Reading a nanobody interface on a Spiroplasma pantothenate kinase, one mutation at a time

The target is a type III pantothenate kinase from an unclassified Spiroplasma, an enzyme that starts the making of coenzyme A; the chain used here may be one domain of it. The binder is a nanobody.

Target sequence: MKLLVDIGNSLIHLGVYQENQKVFYEQLSSNINVDKLLSCMEEFLEPFLLKIQRCIVSGVKPQFNSVIELLVEKYCWNYLLVDSVLKKILNLF
Starting nanobody sequence: QVQLVETGGGLVQPGGSLRLSCTASGFTFSNYNMTWYRQAPGKQRELVAVIGKSGTPANYTDSVRGRFTISRDNTKNMVYLQMNSLKPEDTAVYYCNVRGSDSWGQGTQVTVSS

Structure prediction before any mutation:
């Protein structure tokens, strides 16, 4: 099971995939307070937190990447940061 | 070649304890997060516990939280699962795994029966 996080200018997209099938989707405003981002993600992802093995992140807001890295450590996920070119090639969303 | 060898399974009465061990070889063990899974007959393999590469953090599925403890020794390339207050529903083959990999050992049978 994989978590894909796309940090855009306006929206943060959260997609959970099982064997290339999207089984969950949610979005958040990129204006969200960084302190609230962790709790929102844990709440949305609660059914999946331990089942996720790999987290793939695209985007460029360092303050949000730090929150994602806390989740990666807490739940022992394999972490990959990708650029926008690789995102298009892999068809992540 | 990644090799994982699980030991410590057996037959135990409900409320009993077992300690599982997993010996890892063929990779730099300390660079990887580790997982215990279990598979009961006719069921899909399910996650039990995860542990970070440094020995922290540890996390558990709700059915075993407070009863099982995952740990590791990076000097011995070993991961452990201490299982206390065992229940009949804990009966399964237990596997250690490199988190996110498709590398599996033969597992160790745990049977909880009165």
């Amino acid at each position: 099971m994989k978590l894909l996080v796309d940090i855009g200018n306006s929206l943060i997209h959260l997609g959970v995939y099982q064997e290339n099938q999207k089984v969950f989707y949610e979005q958040l405003s990129s204006n969200i307070n960084v302190d609230k981002l962790l709790s929102c993600m844990e709440e949305f992802l609660e059914p999946f937190l331990l089942k996720i093995q790999r987290c793939i992140v695209s985007g460029v807001k360092p303050q949000f990447n730090s929150v994602i890295e806390l989740l990666v450590e807490k739940y022992c996920w394999n972490y990959l940061l990708v650029d926008s070119v690789l995102k298009k090639i892999l068809n992540l969303f | 070649q990644v090799q994982l060898v699980e030991t410590g399974g057996g037959l135990v009465q409900p409320g009993g304890s077992l300690r599982l061990s997993c010996t890892a070889s063929g990779f730099t063990f300390s660079n990887y997060n580790m997982t215990w899974y279990r598979q009961a007959p006719g069921k899909q393999r399910e996650l039990v516990a995860v542990i970070g590469k440094s020995g922290t953090p540890a996390n558990y599925t709700d059915s075993v939280r407070g009863r099982f403890t995952i740990s590791r020794d990076n000097t011995k390339n070993m991961v452990y699962l201490q299982m206390n207050s065992l229940k009949p529903e804990d009966t399964a083959v237990y596997y250690c795994n490199v988190r996110g990999s498709d590398s599996w050992g033969q597992g160790t049978q745990v049977t909880v029966s009165s």

Both chains are numbered straight through from their first residue, so the nanobody numbers do not follow an antibody scheme. No binding was measured for this document: the structures and the effects of every mutation are computed predictions.

The site on the target combines the helix residues L50, E73, K74 and Y75 with the loop residues I52, Q53, C76 and W77 and the strand residue N78. It offers a little greasy surface, a pair of opposite charges at E73 and K74, and a good deal of exposed backbone. In the starting model, the nanobody's CDR1 sends N33 to C76. Its CDR2 lays V50, P57 and N59 along the stretch from E73 to C76, with N59 also reaching L50. From CDR3, the R99 side chain hydrogen-bonds to the backbone of L50, I52, Y75 and C76. Two framework residues help at the edge, Y37 at Q53 and L47 at L50.

Each candidate below changes the working design, which at first is the starting nanobody.

1. Problem: Candidate 1 carries two mutations, N33A in CDR1 and I51L in CDR2. The first trims a polar side chain to a methyl group; the second swaps one greasy side chain for another of the same size. What happens to binding?
Solution: The pair is predicted to bind worse, so the working design stays. N33 had hydrogen-bonded to the backbone of C76 and rested against that residue, while I51 only grazed it. The model cannot place either new residue with confidence. Alanine has no polar group to replace the lost hydrogen bond, which probably matters, though the two mutations were not tested apart.

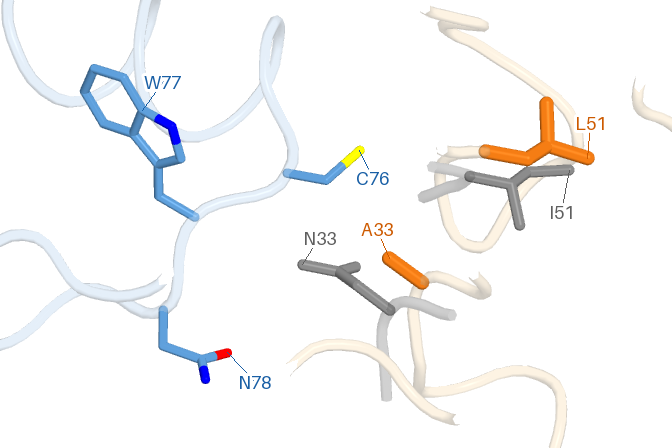
N33A and I51L near C76, W77 and N78 of the target, with the old side chains gray, the new ones orange and the target's residues blue. Each close-up shows one of several predicted models, with close polar atoms joined by dashes; the text follows the consensus of the predictions, so the two can differ.

2. Problem: Candidate 2 makes the single mutation G100D in CDR3, giving a bare position a negative charge. Does the target have a use for it?
Solution: Little change is expected, and the working design is kept. G100 merely brushed Q53 and N78. D100 rests against Q53 and forms a salt bridge with the target's R54. A likely reason for the flat result is that a charge pair at a surface must give up water to form, which can cancel its gain.

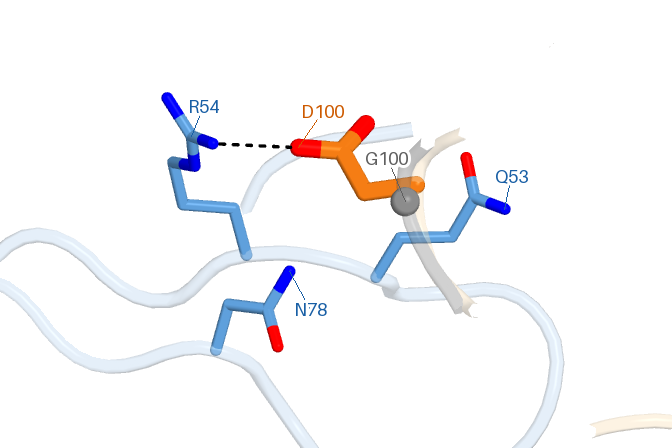
G100D beside Q53, R54 and N78 of the target.

3. Problem: Candidate 3 is R99K, in CDR3. The positive charge stays, but the head group that carries it changes. Is charge enough?
Solution: It is not, by this prediction: R99K is expected to hurt binding badly, and it is dropped. The R99 side chain hydrogen-bonded to the backbone of L50, I52, Y75 and C76 and lay against C76, while its own backbone bonded to N78. K99 has no reliable modelled position. Lysine's single amine can make fewer hydrogen bonds than arginine's broad head group, which probably explains the fall.

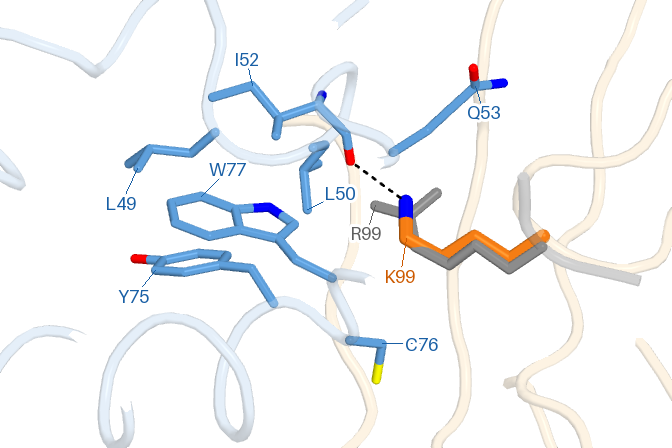
R99K among L49, L50, I52, Q53, Y75, C76 and W77 of the target.

4. Problem: Candidate 4 joins V50I in CDR2 to R99H in CDR3. One mutation lengthens a greasy side chain slightly; the other puts a shorter ring in place of arginine. How does the pair fare?
Solution: Binding is predicted to be far worse, and the working design is unchanged. V50 had sat against C76, and R99 had held its network of backbone hydrogen bonds. Neither replacement settles into a dependable position. Histidine is too short to reach as widely as arginine, a plausible cause, but the share owed to V50I is unknown.

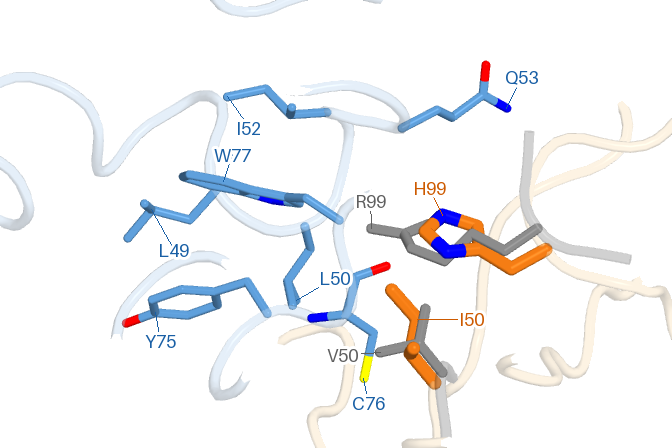
R99H and V50I near L49, L50, I52, Q53, Y75, C76 and W77 of the target.

5. Problem: Candidate 5 is P57S, in CDR2. A rigid, greasy ring gives way to a small side chain with a hydroxyl. Better or worse?
Solution: This one is predicted to bind far better and becomes the working design. P57 had leaned on E73, K74 and C76. S57 keeps only the E73 part of that, but adds hydrogen bonds to E73, both to its backbone and to the residue's side chain. Elsewhere, N33 gains hydrogen bonds to N78 and to the backbone of W77, while R99 no longer rests on C76. Serine can hydrogen-bond through its side chain and proline cannot, which likely suits this polar spot.

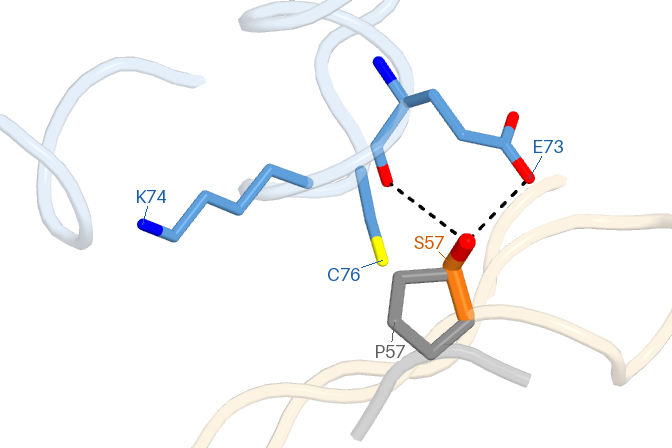
P57S facing E73, K74 and C76 of the target.

6. Problem: Candidate 6 places G100D, the CDR3 mutation of candidate 2, on the new working design with S57. Does the changed background alter its effect?
Solution: The prediction is again about level, so G100 remains. As before, a glycine that brushed Q53 and N78 becomes an aspartate resting on Q53 and paired with R54. The extra contact seems to be offset, perhaps by the same cost in lost water.

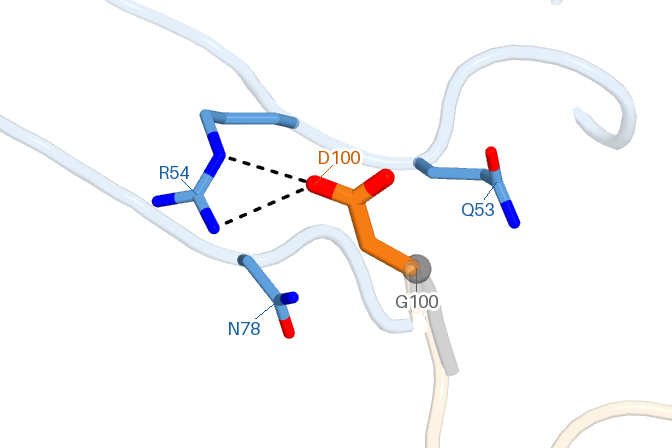
G100D, in the design carrying S57, beside Q53, R54 and N78 of the target.

7. Problem: Candidate 7 combines G100D with A58S, which adds a hydroxyl in CDR2 right beside S57. What do the two do together?
Solution: Together they are expected to leave binding about where it was, and neither is carried forward. D100 makes its usual contacts with Q53 and R54. Position 58 touches K74 and C76 only lightly, as alanine or as serine. S57 loses its hydrogen bond to the backbone of E73. With so light a contact at 58, a small effect is unsurprising.

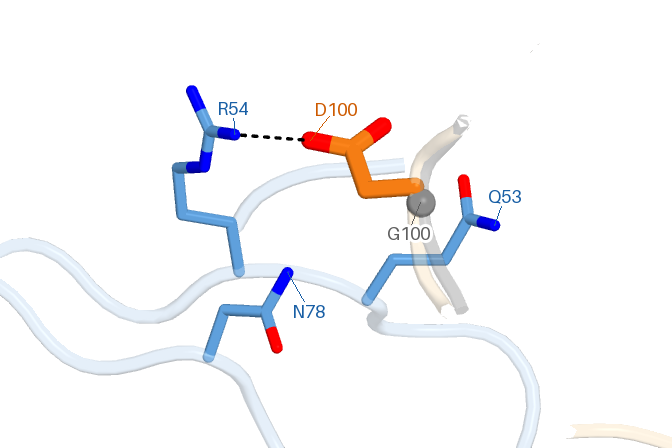
G100D, from the candidate that also carries A58S, beside Q53, R54 and N78 of the target.

8. Problem: Candidate 8 changes two CDR2 residues, S54D and S57P. One adds a negative charge; the other restores the starting design's proline. Where does that leave the design?
Solution: Much worse off, according to the prediction, so S54 and S57 stay. S54 had only skimmed E73, while S57 held it by hydrogen bonds and close contact. The model gives no trustworthy placement for D54 or P57. The loss of serine's hydrogen bonds fits the gain seen when proline was first replaced, although D54, a negative charge near the negative E73, may share the blame.

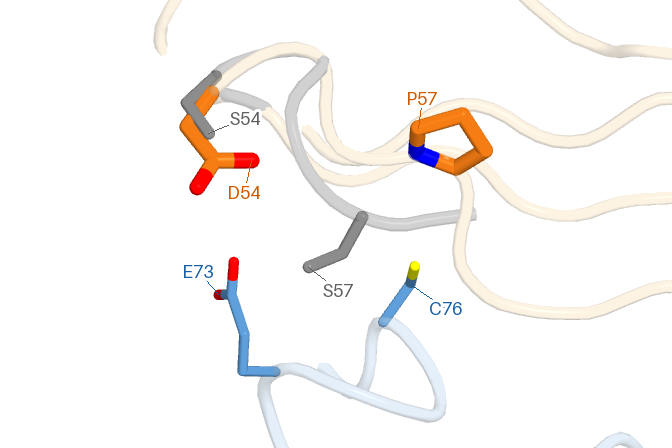
S57P and S54D laid onto the earlier design's pose, near E73 and C76 of the target.

9. Problem: Candidate 9 is S57K. The small hydroxyl in CDR2 becomes a long, positively charged side chain. Does it serve as well?
Solution: It is predicted to do about as well, no better, and S57 is kept. The hydrogen bonds from S57 to E73 disappear, yet K57 still lies against that residue. Attraction between lysine's positive charge and the negative E73 may make up for what is lost.

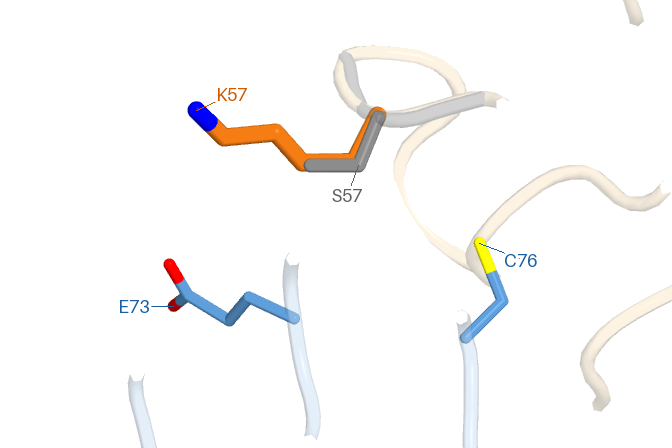
S57K beside E73 and C76 of the target.

10. Problem: Candidate 10 pairs I51F with N59K, both in CDR2. One side chain grows into an aromatic ring, the other into a long positive chain. Does the site accept them?
Solution: Not well: the pair is predicted to bind worse, and the working design stands. F51 grazes C76 just as I51 did. N59 had rested on L50 and Y75 and hydrogen-bonded to the backbone of K74; K59 keeps the first two, adds contact with K74 and loses the hydrogen bond. S57 lets go of the E73 side chain, and S54 picks up a hydrogen bond to it. Two positive charges meeting at K59 and K74 may be the trouble, but I51F is not ruled out.

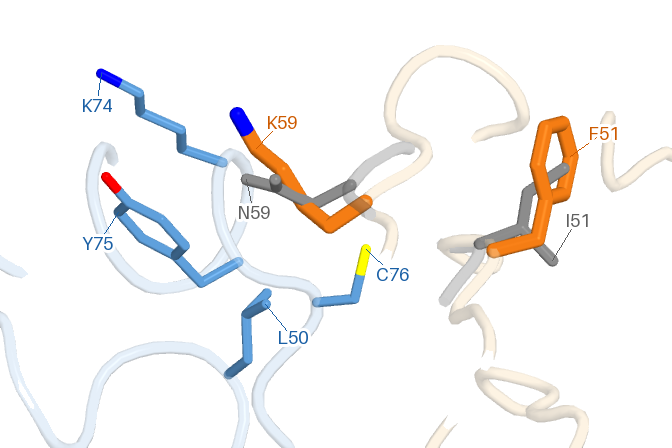
N59K and I51F near L50, K74, Y75 and C76 of the target.

11. Problem: Candidate 11 is N59H alone. Asparagine gives way to a larger ring that can still hydrogen-bond. Is that a fair exchange?
Solution: The mutation is expected to hurt binding severely, so N59 stays. Oddly, H59 keeps every contact listed for N59: L50, Y75 and the backbone of K74. The losses lie elsewhere, where S57 gives up its contact with the E73 side chain and R99 its hydrogen bond to the backbone of Y75. The bulkier ring may push its neighbours out of place.

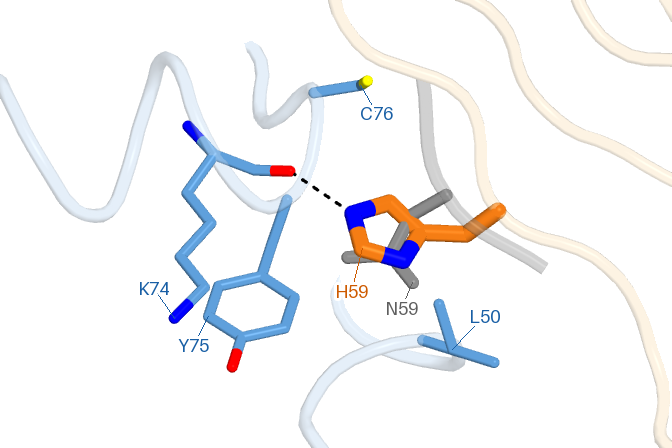
N59H near L50, K74, Y75 and C76 of the target.

12. Problem: Candidate 12 puts rings at two positions, N33H in CDR1 and V50Y in CDR2. Can the middle of the site take them?
Solution: Binding is predicted to collapse to far worse, and the mutations are discarded. N33 had hydrogen-bonded to N78 and to the backbone of C76 and W77, and V50 had rested on C76. Neither ring can be placed confidently. Both are much bulkier than what they replace, so crowding is a reasonable guess, without saying which matters more.

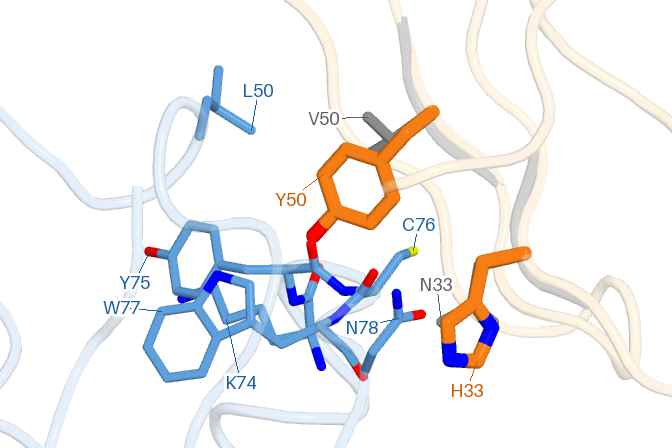
N33H and V50Y laid onto the earlier design's pose, near L50, K74, Y75, C76, W77 and N78 of the target.

13. Problem: Candidate 13 carries S57N and A58S, neighbours in CDR2. One swaps a small polar side chain for a slightly longer one, and the other adds a hydroxyl. What follows?
Solution: The pair is predicted to bind better and becomes the working design. N57 keeps the hydrogen bond to the backbone of E73 and the close contact there, but not the bond to E73's side chain. S58 touches K74 and C76 as lightly as A58 did, and N33 no longer rests on C76. The contacts do not explain the gain, and the two mutations were never separated.

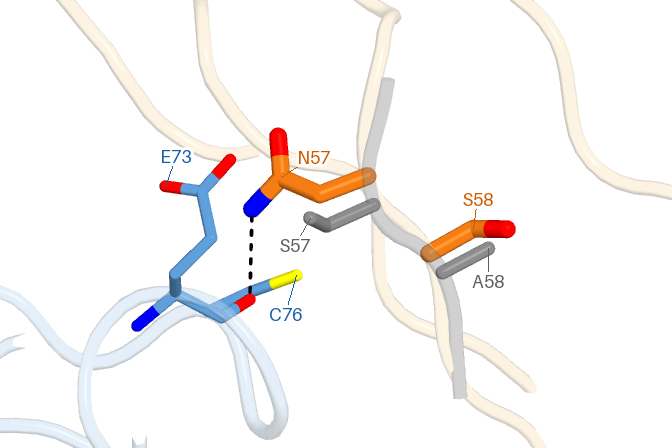
S57N and A58S beside E73 and C76 of the target.

14. Problem: Candidate 14 makes N33L in CDR1 and V50M in CDR2, so both positions now carry sizeable greasy side chains. Does the added grease help?
Solution: It is expected to do great harm, and N33 and V50 remain. N33 had hydrogen bonds to N78 and to the backbone of C76 and W77; V50 rested on C76. The model finds no convincing position for L33 or M50. Leucine cannot make hydrogen bonds through its side chain, a probable part of the loss, with V50M's part unresolved.

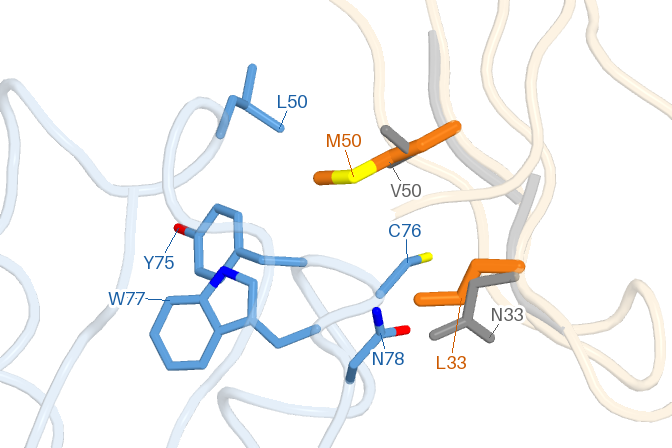
V50M and N33L laid onto the earlier design's pose, near L50, Y75, C76, W77 and N78 of the target.

15. Problem: Candidate 15 is G52Q, in CDR2. A residue with no side chain gains a long polar one. Does the new reach pay?
Solution: Far worse binding is predicted, and G52 is kept. G52 had only skimmed C76, whereas Q52 hydrogen-bonds to E73 and lies against it. The new contacts therefore do not explain the loss. Glycine allows backbone shapes that other residues resist, so a strained loop is one possibility.

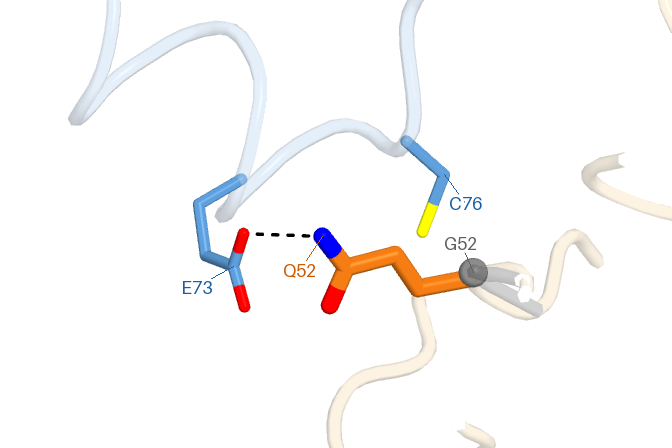
G52Q beside E73 and C76 of the target.

16. Problem: Candidate 16 tries G100D in CDR3 once more, now beside N57 and S58. Does this background make use of the charge?
Solution: No real difference is expected, and G100 stays. D100 again rests on Q53 and pairs with R54, where glycine had only brushed Q53 and N78. The salt bridge forms in the model without a predicted benefit, as if gain and cost balance.

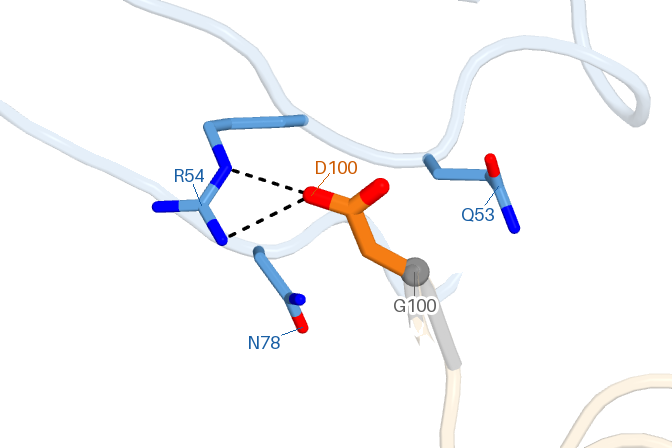
G100D, in the design carrying N57 and S58, beside Q53, R54 and N78 of the target.

17. Problem: Candidate 17 is F29I, in CDR1. An aromatic ring becomes a smaller, branched greasy side chain. Does the interface notice?
Solution: Hardly at all: predicted binding is about the same, and F29 is retained. Neither residue has a lasting contact with the target. Both are greasy, so the swap probably disturbs the nanobody itself very little.

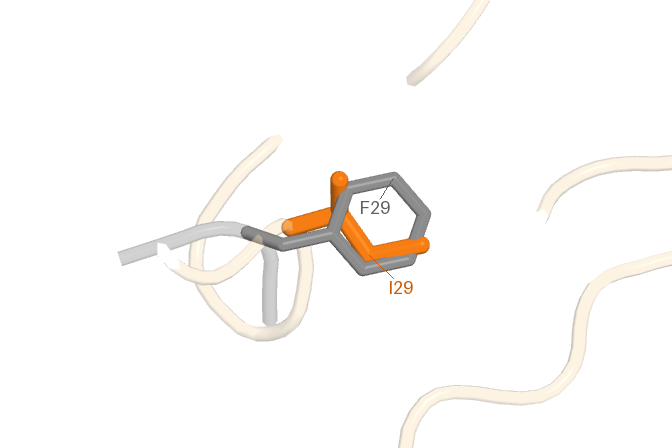
F29I in CDR1, with no target residue close enough to be drawn.

18. Problem: Candidate 18 combines N33S in CDR1 with N57E in CDR2. The first shortens a polar side chain; the second adds a negative charge. Is the polar character enough?
Solution: The pair is predicted to bind far worse, and the working design is unchanged. S33 keeps its side-chain hydrogen bonds to the backbone of C76 and W77, rests on C76, and meets N78 through its own backbone. E57 lies against E73 and K74 but loses the hydrogen bond to the backbone of E73, and N59 loses all its listed contacts. Repulsion between E57 and E73 is a likely factor, though N33S came with it.

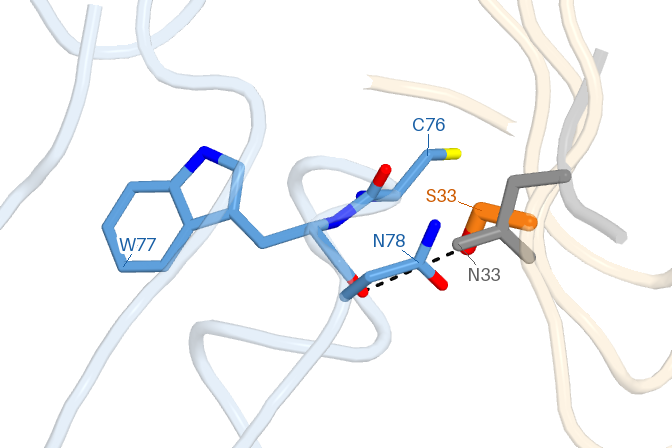
N33S near C76, W77 and N78 of the target.

The best design overall is therefore the one from candidate 13, which differs from the start by P57N and A58S. It is predicted to bind far better than the starting nanobody, with moderate confidence in the modelled interface.

Final nanobody sequence: QVQLVETGGGLVQPGGSLRLSCTASGFTFSNYNMTWYRQAPGKQRELVAVIGKSGTNSNYTDSVRGRFTISRDNTKNMVYLQMNSLKPEDTAVYYCNVRGSDSWGQGTQVTVSS

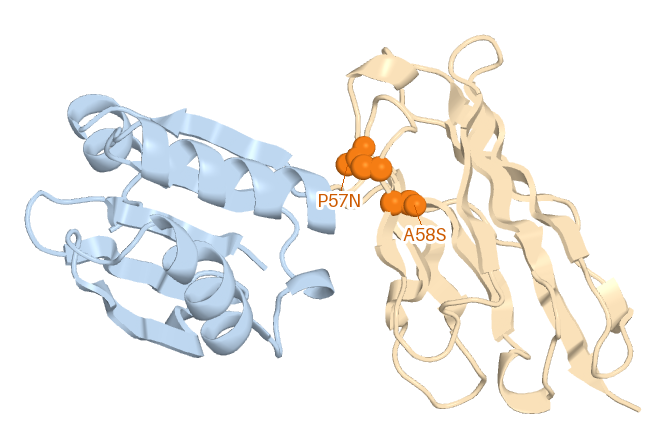
The whole final complex, with the target pale blue, the nanobody pale orange, and the side chains that differ from the start shown as orange spheres.

What does this target want from a binder? Above all, the predictions favor side chains that hydrogen-bond to its exposed backbone. In CDR3, R99 does this across L50, I52, Y75 and C76. Lysine alone fails there, and histidine fails in company with V50I, so a positive charge is no substitute for arginine's reach.

At position 33, asparagine serves C76, W77 and N78. Alanine, histidine, leucine and serine all appear in losing candidates, but always with a second mutation, so the case for asparagine is strong without being proven. The same caution covers V50, which rests on C76: isoleucine, tyrosine and methionine were only tried in losing pairs.

Position 57, facing E73, favors a small polar side chain. Serine is predicted to be far better than proline, and asparagine, together with A58S, better still. Lysine matches serine. Glutamate is best avoided beside E73, though its one trial also changed N33.

Position 59 favors asparagine, touching L50, Y75 and the backbone of K74. Histidine alone is predicted to hurt badly, and lysine, paired with I51F, also loses. G52 should stay bare, since glutamine there costs much despite its new contacts.

Some positions offer little either way. G100D gains a salt bridge with R54 but no predicted advantage, and F29 can become isoleucine without much effect. The wider lesson is that an added contact is not the same as a better design: here the predictions reward keeping the backbone hydrogen bonds and avoiding bulk in CDR2.